Q: The target is dTDP-4-dehydrorhamnose 3,5-epimerase.

Target sequence: MNIHSTALRGVAIVATQPFADRRGAFSRFFCKDELAAIIGNRDIVQINHSRTSMVGAVRGLHYQLPPHAEMKLVRCIRGRVWDVAVDLRAGSPTFLHWHAEELTPDNARMLVIPEGCAHGFQVLEAESELLYLHTAYYTPAAEGGLRHDEPRLGIAWPLPVADLSARDRHHPPLNADYSGMTV

Starting binder: MTKKQEELYKELEKLGDKYQKEYEKLYKEIKKEYPKLAKEVKEEIEELMSPFDEYLEFVEKGLPEQNIEALLENAKYAPLWFKEEIKEKLEQ

Backbone model:
């Protein structure tokens, strides 16, 4: 596995190298040893799978607050998504900046989203499926979100936004003095 | 706790009391009119109330004020989107 940094500290791309022949392909999704530099002493405590049906659908942007903050490793196992991390860390030089990656089964990329960043994605191909590796348990008490169209983010969604959940339509707006999350 | 953290804690407690009553009323209406949804609605209400139950511990542990403020702001929006979510389920 190869780890590539982004402009957002701790937001990284893991490029996996499938072993492929005429019979098929084999991919390593997770290796604690190969990923040690990015995951450190964190444990993967949950793995989740999602399927999102509609092209243009947006999910997010979601985060969990301390002491339940999480790192996510996100991989597309079917279809195609545009996957986004947003820096919400107080004092970060890239505060409110975002980074996006196209994720497909074929490009074999994972996006790493550290604590203090929000995550979202847009479906580019119908019936896209994501696999999430989480370093913290789902904790509704600590959940928060940002709107996909929050003016202070300026996320350049590749398609017209569609199929938002009620929750994702009603995330709190950021006020002028929002200074981020302390992680 | 700082004075600001104490104020945020009291606000969470007050909002929790208000939302408990609001969600109980909604649950009773759903249980009466749409009993097939009652279990799912009750479970979701328990999740929506968890910020108020668990944040007492978090406030007592001295969480940074901006993190407590974020929890409060997100909790304030939950009744709005939850009612809309229920409406959407009923229309499907």
């Amino acid at each position: 596995m190869n780890i590539h940094s982004t402009a957002l500290r701790g937001v990284a791309i893991v490029a996996t190298q499938p072993f492929a022949d005429r019979r098929g392909a084999f991919s390593r999704f997770f290796c604690k040893d190969e990923l040690a530099a990015i995951i450190g002493n964190r444990d993967i405590v949950q793995i989740n799978h999602s399927r999102t049906s509609m092209v243009g659908a947006v999910r997010g942007l979601h985060y969990q607050l301390p002491p339940h903050a999480e790192m996510k490793l996100v991989r597309c196992i079917r279809g195609r998504v545009w996957d986004v991390a947003v820096d919400l860390r107080a004092g970060s030089p890239t505060f409110l900046h975002w980074h996006a990656e196209e994720l497909t089964p074929d490009n074999a990329r994972m996006l790493v989203i550290p604590e203090g960043c929000a995550h979202g994605f847009q479906v580019l191909e119908a019936e896209s499926e994501l696999l999430y590796l989480h370093t913290a348990y789902y904790t509704p008490a600590a959940e928060g979100g940002l709107r996909h169209d929050e003016p202070r983010l300026g996320i350049a969604w590749p398609l017209p936004v569609a199929d938002l959940s009620a929750r994702d339509r009603h995330h709190p707006p950021l006020n002028a003095d929002y200074s981020g999350m302390t992680v | 706790m700082t004075k600001k953290q104490e104020e945020l804690y009291k606000e969470l407690e007050k909002l929790g009391d208000k939302y408990q009553k609001e969600y109980e009323k909604l649950y009773k209406e759903i249980k009466k009119e749409y009993p097939k949804l009652a279990k799912e609605v009750k479970e979701e209400i328990e999740e929506l109330m968890s910020p108020f139950d668990e944040y007492l511990e978090f406030v007592e542990k001295g969480l940074p004020e901006q993190n407590i403020e974020a929890l409060l702001e997100n909790a304030k929006y939950a009744p709005l989107w939850f009612k809309e979510e229920i409406k959407e389920k009923l229309e499907q």

A: All structures and binding effects here are computed estimates, and none has been tested by experiment.

Q: The binder's Glu84 forms a salt bridge with target Arg169 and a hydrogen bond with target His170. What does E84Y do?

A: Predicted affinity decreases sharply, and the variant cannot be placed reliably on the target. Tyrosine has no negative charge to offer Arg169 and is much bulkier, either of which could be responsible.

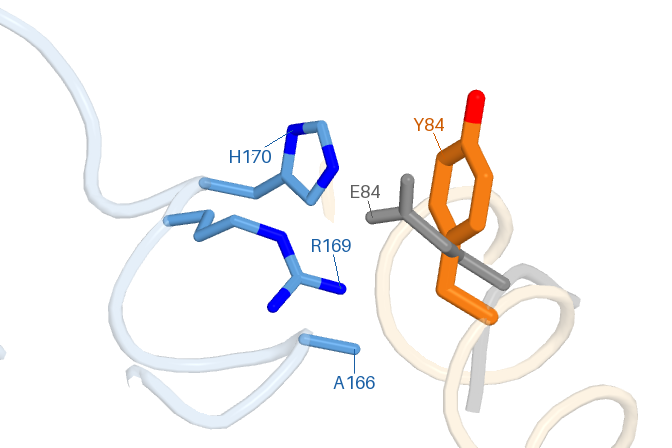
E84Y laid onto the starting pose, with the old side chain gray, the new one orange, and target Ala166, Arg169 and His170 blue. Throughout, dashed lines are the polar contacts of just the one model drawn; the text follows the consensus of the predictions, so the two can differ.

Q: Binder Tyr77, in helix 3, rests against target Pro172 and Pro173. How does Y77W fare?

A: It ranks worse. Tryptophan keeps both prolines and reaches target His170 and His171, but binder Asn74 loses its hydrogen bond to the backbone of target Gly145. The larger ring may shift the helix enough to disturb that bond.

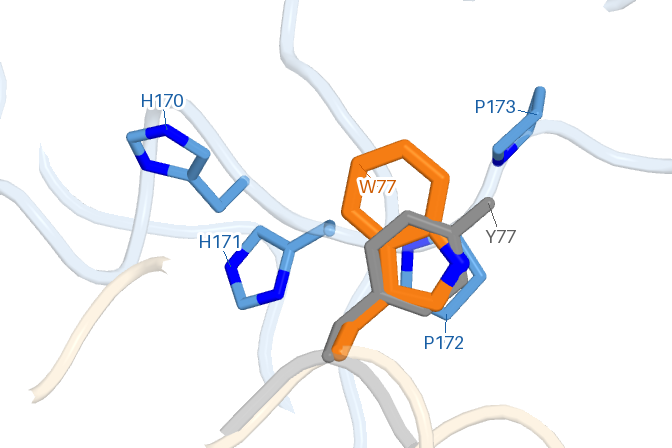
Y77W with target His170, His171, Pro172 and Pro173.

Q: Binder Asn67 touches target Leu65 and hydrogen-bonds to the backbone of target Thr182. What about N67S?

A: Predicted affinity decreases. Serine only grazes target Leu65 and Pro66, and binder Asn74 loses its contacts with target Tyr63, Gly144 and Gly145. Serine is probably too short to reach Thr182 and steady this end of helix 3.

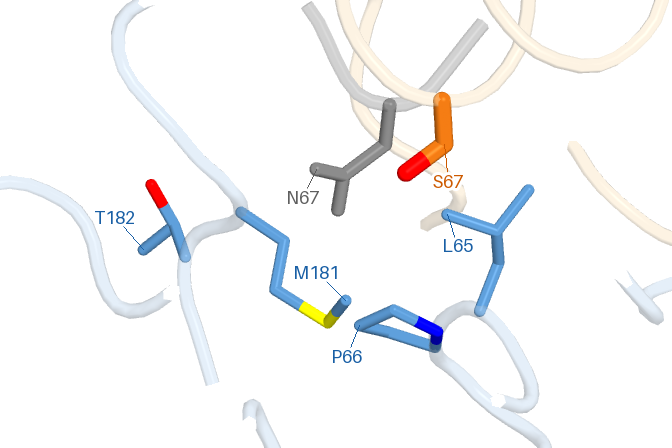
N67S with target Leu65, Pro66, Met181 and Thr182.

Q: Neither Tyr34, in a binder loop, nor Lys36, in helix 2, makes lasting contact with the target. What comes of Y34H+K36E?

A: The variant ranks better and becomes the running best. The new residues also stay clear of the target, so contacts do not explain the gain, and neither substitution can be credited alone.

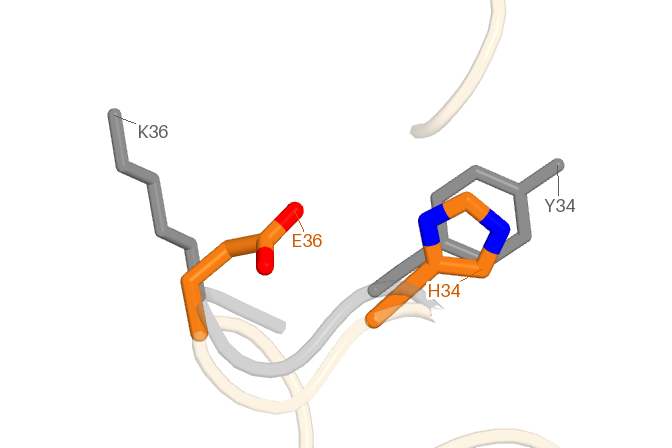
Y34H+K36E, with no target residue near enough to draw.

Q: Binder Gln66 hydrogen-bonds to target Thr182, while binder Trp81 lies against target Ala166, Arg167 and His170. How does Q66N+W81M compare?

A: It is far inferior by the score, with no dependable binding arrangement. Removing the broad tryptophan ring is a plausible cause, but this variant cannot separate the two substitutions.

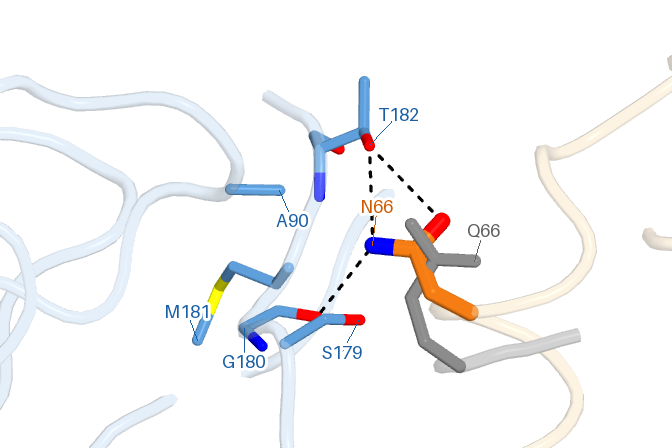
Q66N with target Ala90, Ser179, Gly180, Met181 and Thr182.

Q: Binder Ala70, in helix 3, starts out beside target Leu65. What happens with A70W?

A: The variant ranks worse. Tryptophan hydrogen-bonds to target Tyr63 and touches Pro172, Leu174 and Tyr178, while binder Leu71 gains target Ala142. These additions do not account for the decline, though fitting so large a ring may carry a cost in strain.

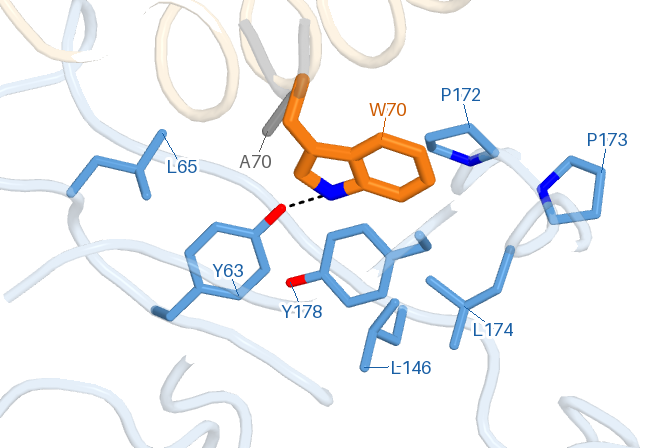
A70W with target Tyr63, Leu65, Pro172, Leu174, Tyr178 and neighbors.

Q: Binder Ala78, also in helix 3, has no consistent target partner. What is the effect of A78K?

A: Predicted affinity decreases greatly. Lysine hydrogen-bonds to the backbone of target Pro140 and Glu143 and touches Ala141, but binder Ser50 and Glu54 lose their hold on Ala141. The long side chain seems to intrude where helix 2 meets this target loop.

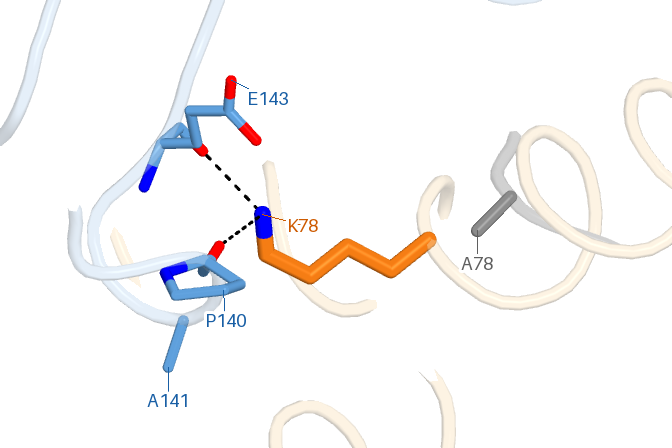
A78K with target Pro140, Ala141 and Glu143.

Q: What does Q66N do by itself, given the hydrogen bond from binder Gln66 to target Thr182?

A: It is superior by the score and is carried forward. Asn66 keeps that bond and adds one to the backbone of target Gly180, while binder Tyr55 gains contacts with target Pro66 and Pro67. The shorter amide may fit this loop more closely. The result also points to W81M as the likely liability in the earlier pair.

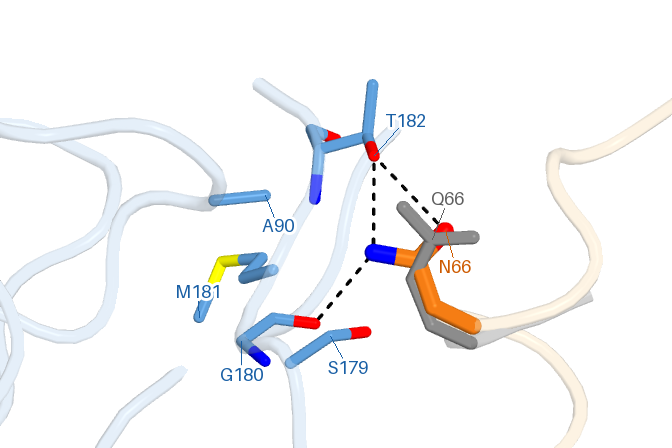
Q66N with target Ala90, Ser179, Gly180, Met181 and Thr182.

Q: Binder Glu85, in helix 3, just brushes target Ala166. How does E85K rank?

A: Worse than the running best. Lysine is just as marginal a contact, and binder Tyr55 slips off target Pro67. A positive charge may be unwelcome near the stretch bearing target Arg167 and Arg169.

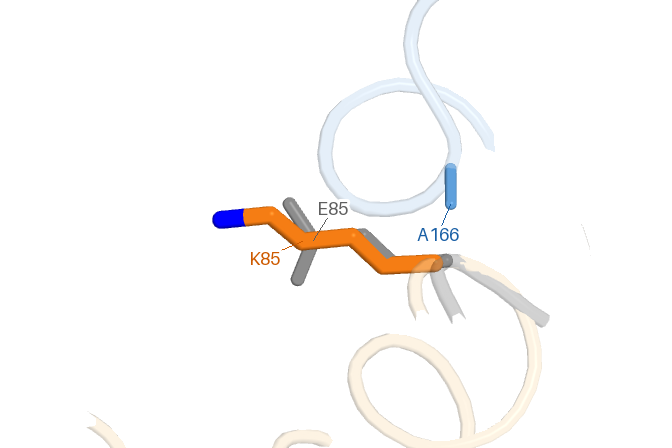
E85K with target Ala166.

Q: And E85A, at that same light contact with target Ala166?

A: Predicted affinity is essentially unchanged, so Glu85 stays. Alanine also skims Ala166, and binder Tyr55 again loses target Pro67, making that loss a poor explanation for the lysine result. The glutamate appears dispensable, with lysine's charge or length the likelier problem.

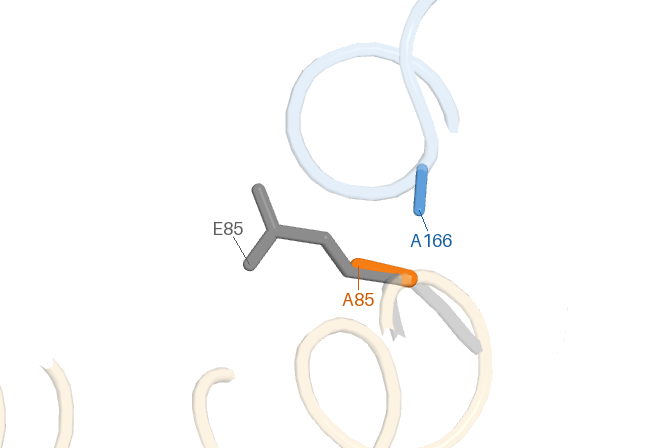
E85A with target Ala166.

Q: Binder Tyr55, in helix 2, hydrogen-bonds to the backbone of target Leu65 and Pro66 and touches Pro67, Ala141 and Ala142. What follows from Y55M?

A: Predicted affinity increases, giving a new running best. Methionine has no persistent target contact, binder Ser50 loses its hydrogen bond to target Ala141, and binder Leu71 gains target Ala142. Contacts alone do not explain this, although a slimmer, flexible side chain might let the helices settle more comfortably.

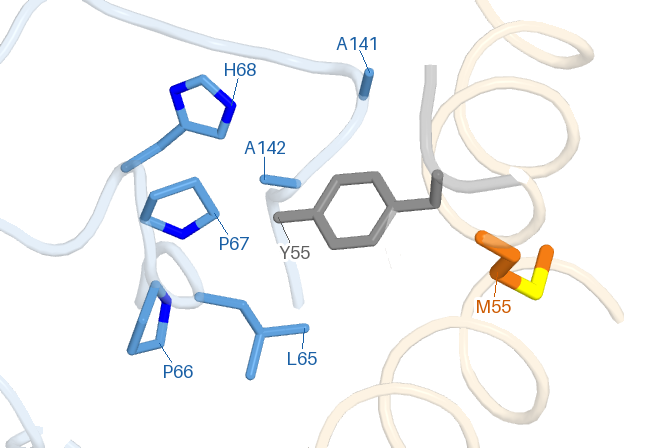
Y55M with target Leu65, Pro66, Pro67, His68, Ala141 and Ala142.

Q: Binder Pro51, in helix 2, sits against target Ala141. What about P51Q?

A: It ranks about level and is not kept. Glutamine touches target Pro140 and Ala141, and binder Phe58 gains target His68, Ala141 and Ala142. Meanwhile binder Glu47, Ser50 and Glu54 lose their respective contacts with target Pro140, Ala141 and His68, so the changes may cancel.

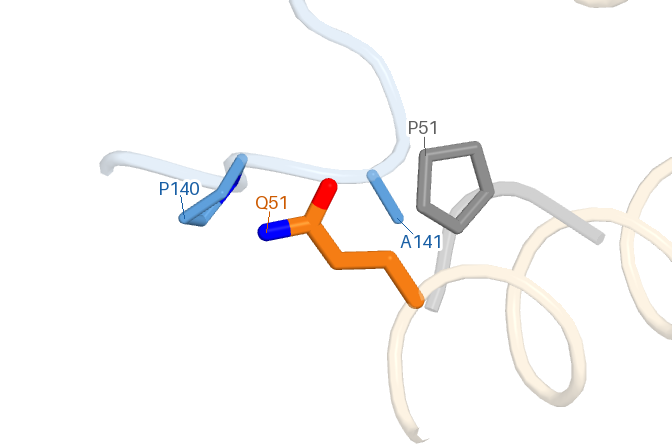
P51Q with target Pro140 and Ala141.

Q: Binder Trp81 covers target Ala166, Arg167 and His170. How does W81Q do?

A: It is inferior by the score. Glutamine touches Arg167 and His170 and hydrogen-bonds to the latter's backbone, but misses Ala166. Among other shifts, binder Asn74 loses target Pro172. A new hydrogen bond apparently cannot replace the ring's broad surface.

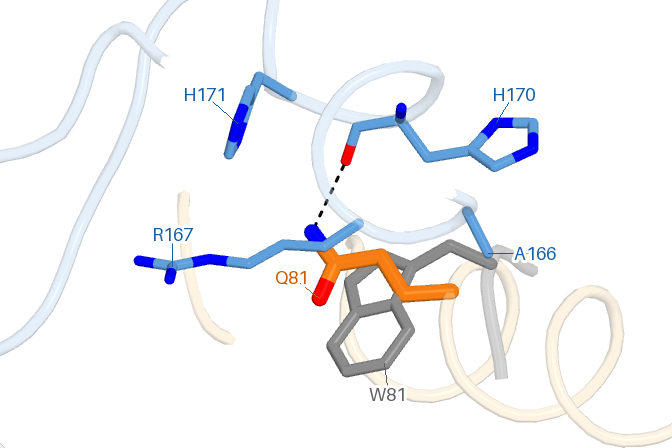
W81Q with target Ala166, Arg167, His170 and His171.

Q: With Asn66 and Met55 in place, binder Ala78 still lacks a regular partner. What does A78K do now?

A: It ranks worse. Lysine hydrogen-bonds to the backbone of target Pro140, and helix 2 rearranges its contacts: binder Pro51, Met55 and Phe58 gain some, while Glu47, Ser50 and Glu54 lose some. Crowding is again plausible, though those same losses were tolerated with P51Q.

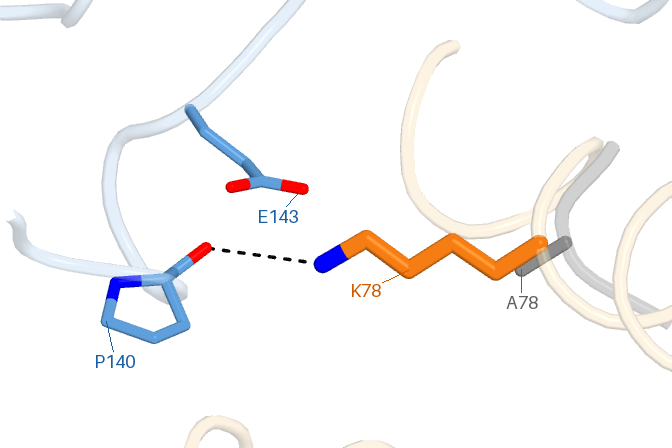
A78K with target Pro140 and Glu143.

Q: Binder Gly16, in helix 1, has no stable target contact either. What is the outcome of G16A+A78K?

A: Predicted affinity decreases. Ala16 stays off the target, while Lys78 bonds to the backbone of target Pro140 and forms a salt bridge with target Glu143. Binder Glu47, Ser50 and Leu71 lose contacts with that loop. Even with a charge partner, lysine seems a poor fit here.

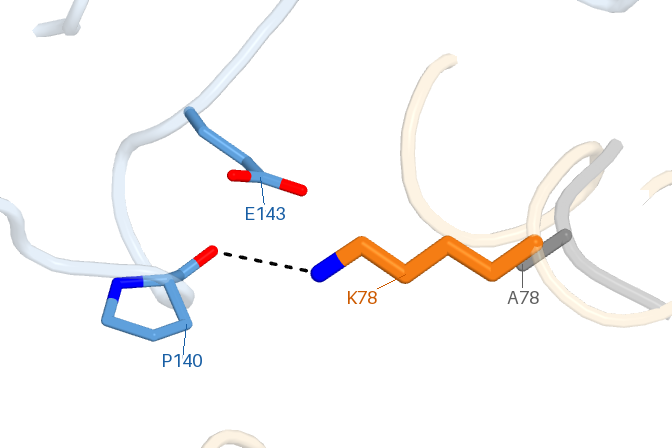
A78K with target Pro140 and Glu143.

Q: What happens when W81L replaces the binder ring that spans target Ala166, Arg167 and His170?

A: The variant ranks far worse. Leucine retains Ala166 and Arg167 but loses His170, and binder Glu47, Ser50 and Asn67 also give up contacts. Since glutamine reached His170 and suffered less, covering that histidine may matter more than simply being hydrophobic.

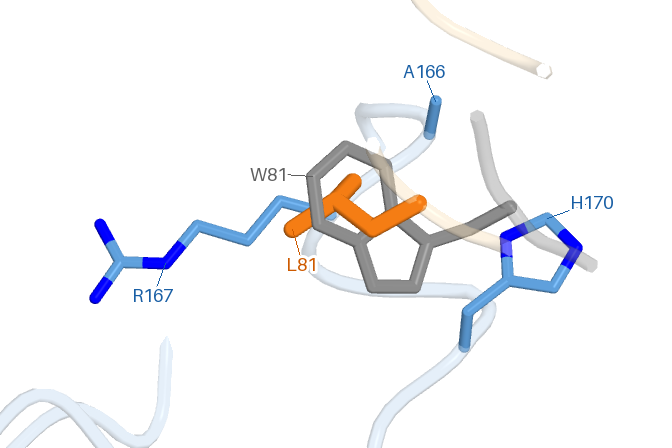
W81L with target Ala166, Arg167 and His170.

Q: Binder Glu73, in helix 3, leans on target Pro172. How does E73T compare?

A: It is inferior by the score. Threonine still touches Pro172, while contacts around target Pro140, Ala141 and Ala142 reshuffle without clearly explaining the decline. Its branched side chain generally suits helices less well than glutamate, which may contribute.

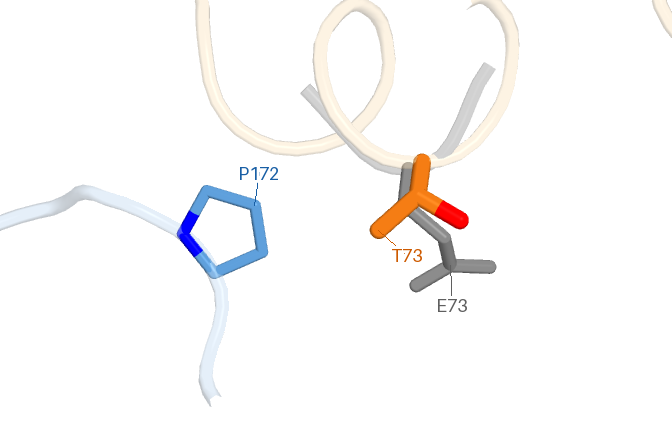
E73T with target Pro172.

Q: Which design is best overall?

A: The one carrying Y34H+K36E+Y55M+Q66N. It ranks far better than the start, and its interface is predicted with confidence.

Final binder: MTKKQEELYKELEKLGDKYQKEYEKLYKEIKKEHPELAKEVKEEIEELMSPFDEMLEFVEKGLPENNIEALLENAKYAPLWFKEEIKEKLEQ

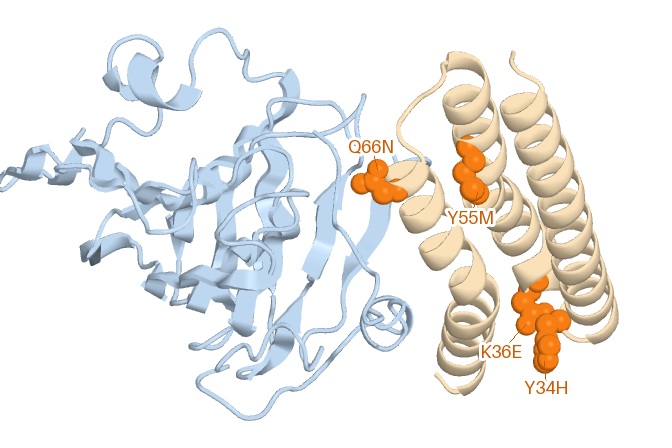
The final complex, with the target pale blue, the binder pale orange and the changed side chains as orange spheres.

Q: What does this target want from a binder?

A: The predictions favor an interface carried mainly by binder helix 3. At one end, the amides of Asn66 and Asn67 hydrogen-bond to the target's Gly180 to Thr182 stretch. In the middle, Asn74 bonds to target Tyr63 and Gly145, while Glu73 and Tyr77 meet target Pro172. At the other end, a broad aromatic at 81 covers target Ala166, Arg167 and His170, and the acids at 84 and 88 pair with target Arg169.

Binder helix 2 adds contacts around target Pro140 and Ala141. There, methionine is favored over tyrosine at 55, and 51 tolerates proline or glutamine. Away from the interface, His34 and Glu36 are favored as a pair.

The predictions disfavor tryptophan at 70 or 77, lysine at 78 or 85, serine at 67, threonine at 73, and giving up Trp81 or Glu84. Several of those substitutions add contacts yet rank worse, so a new contact is best judged by what it does to the rest of the modelled interface.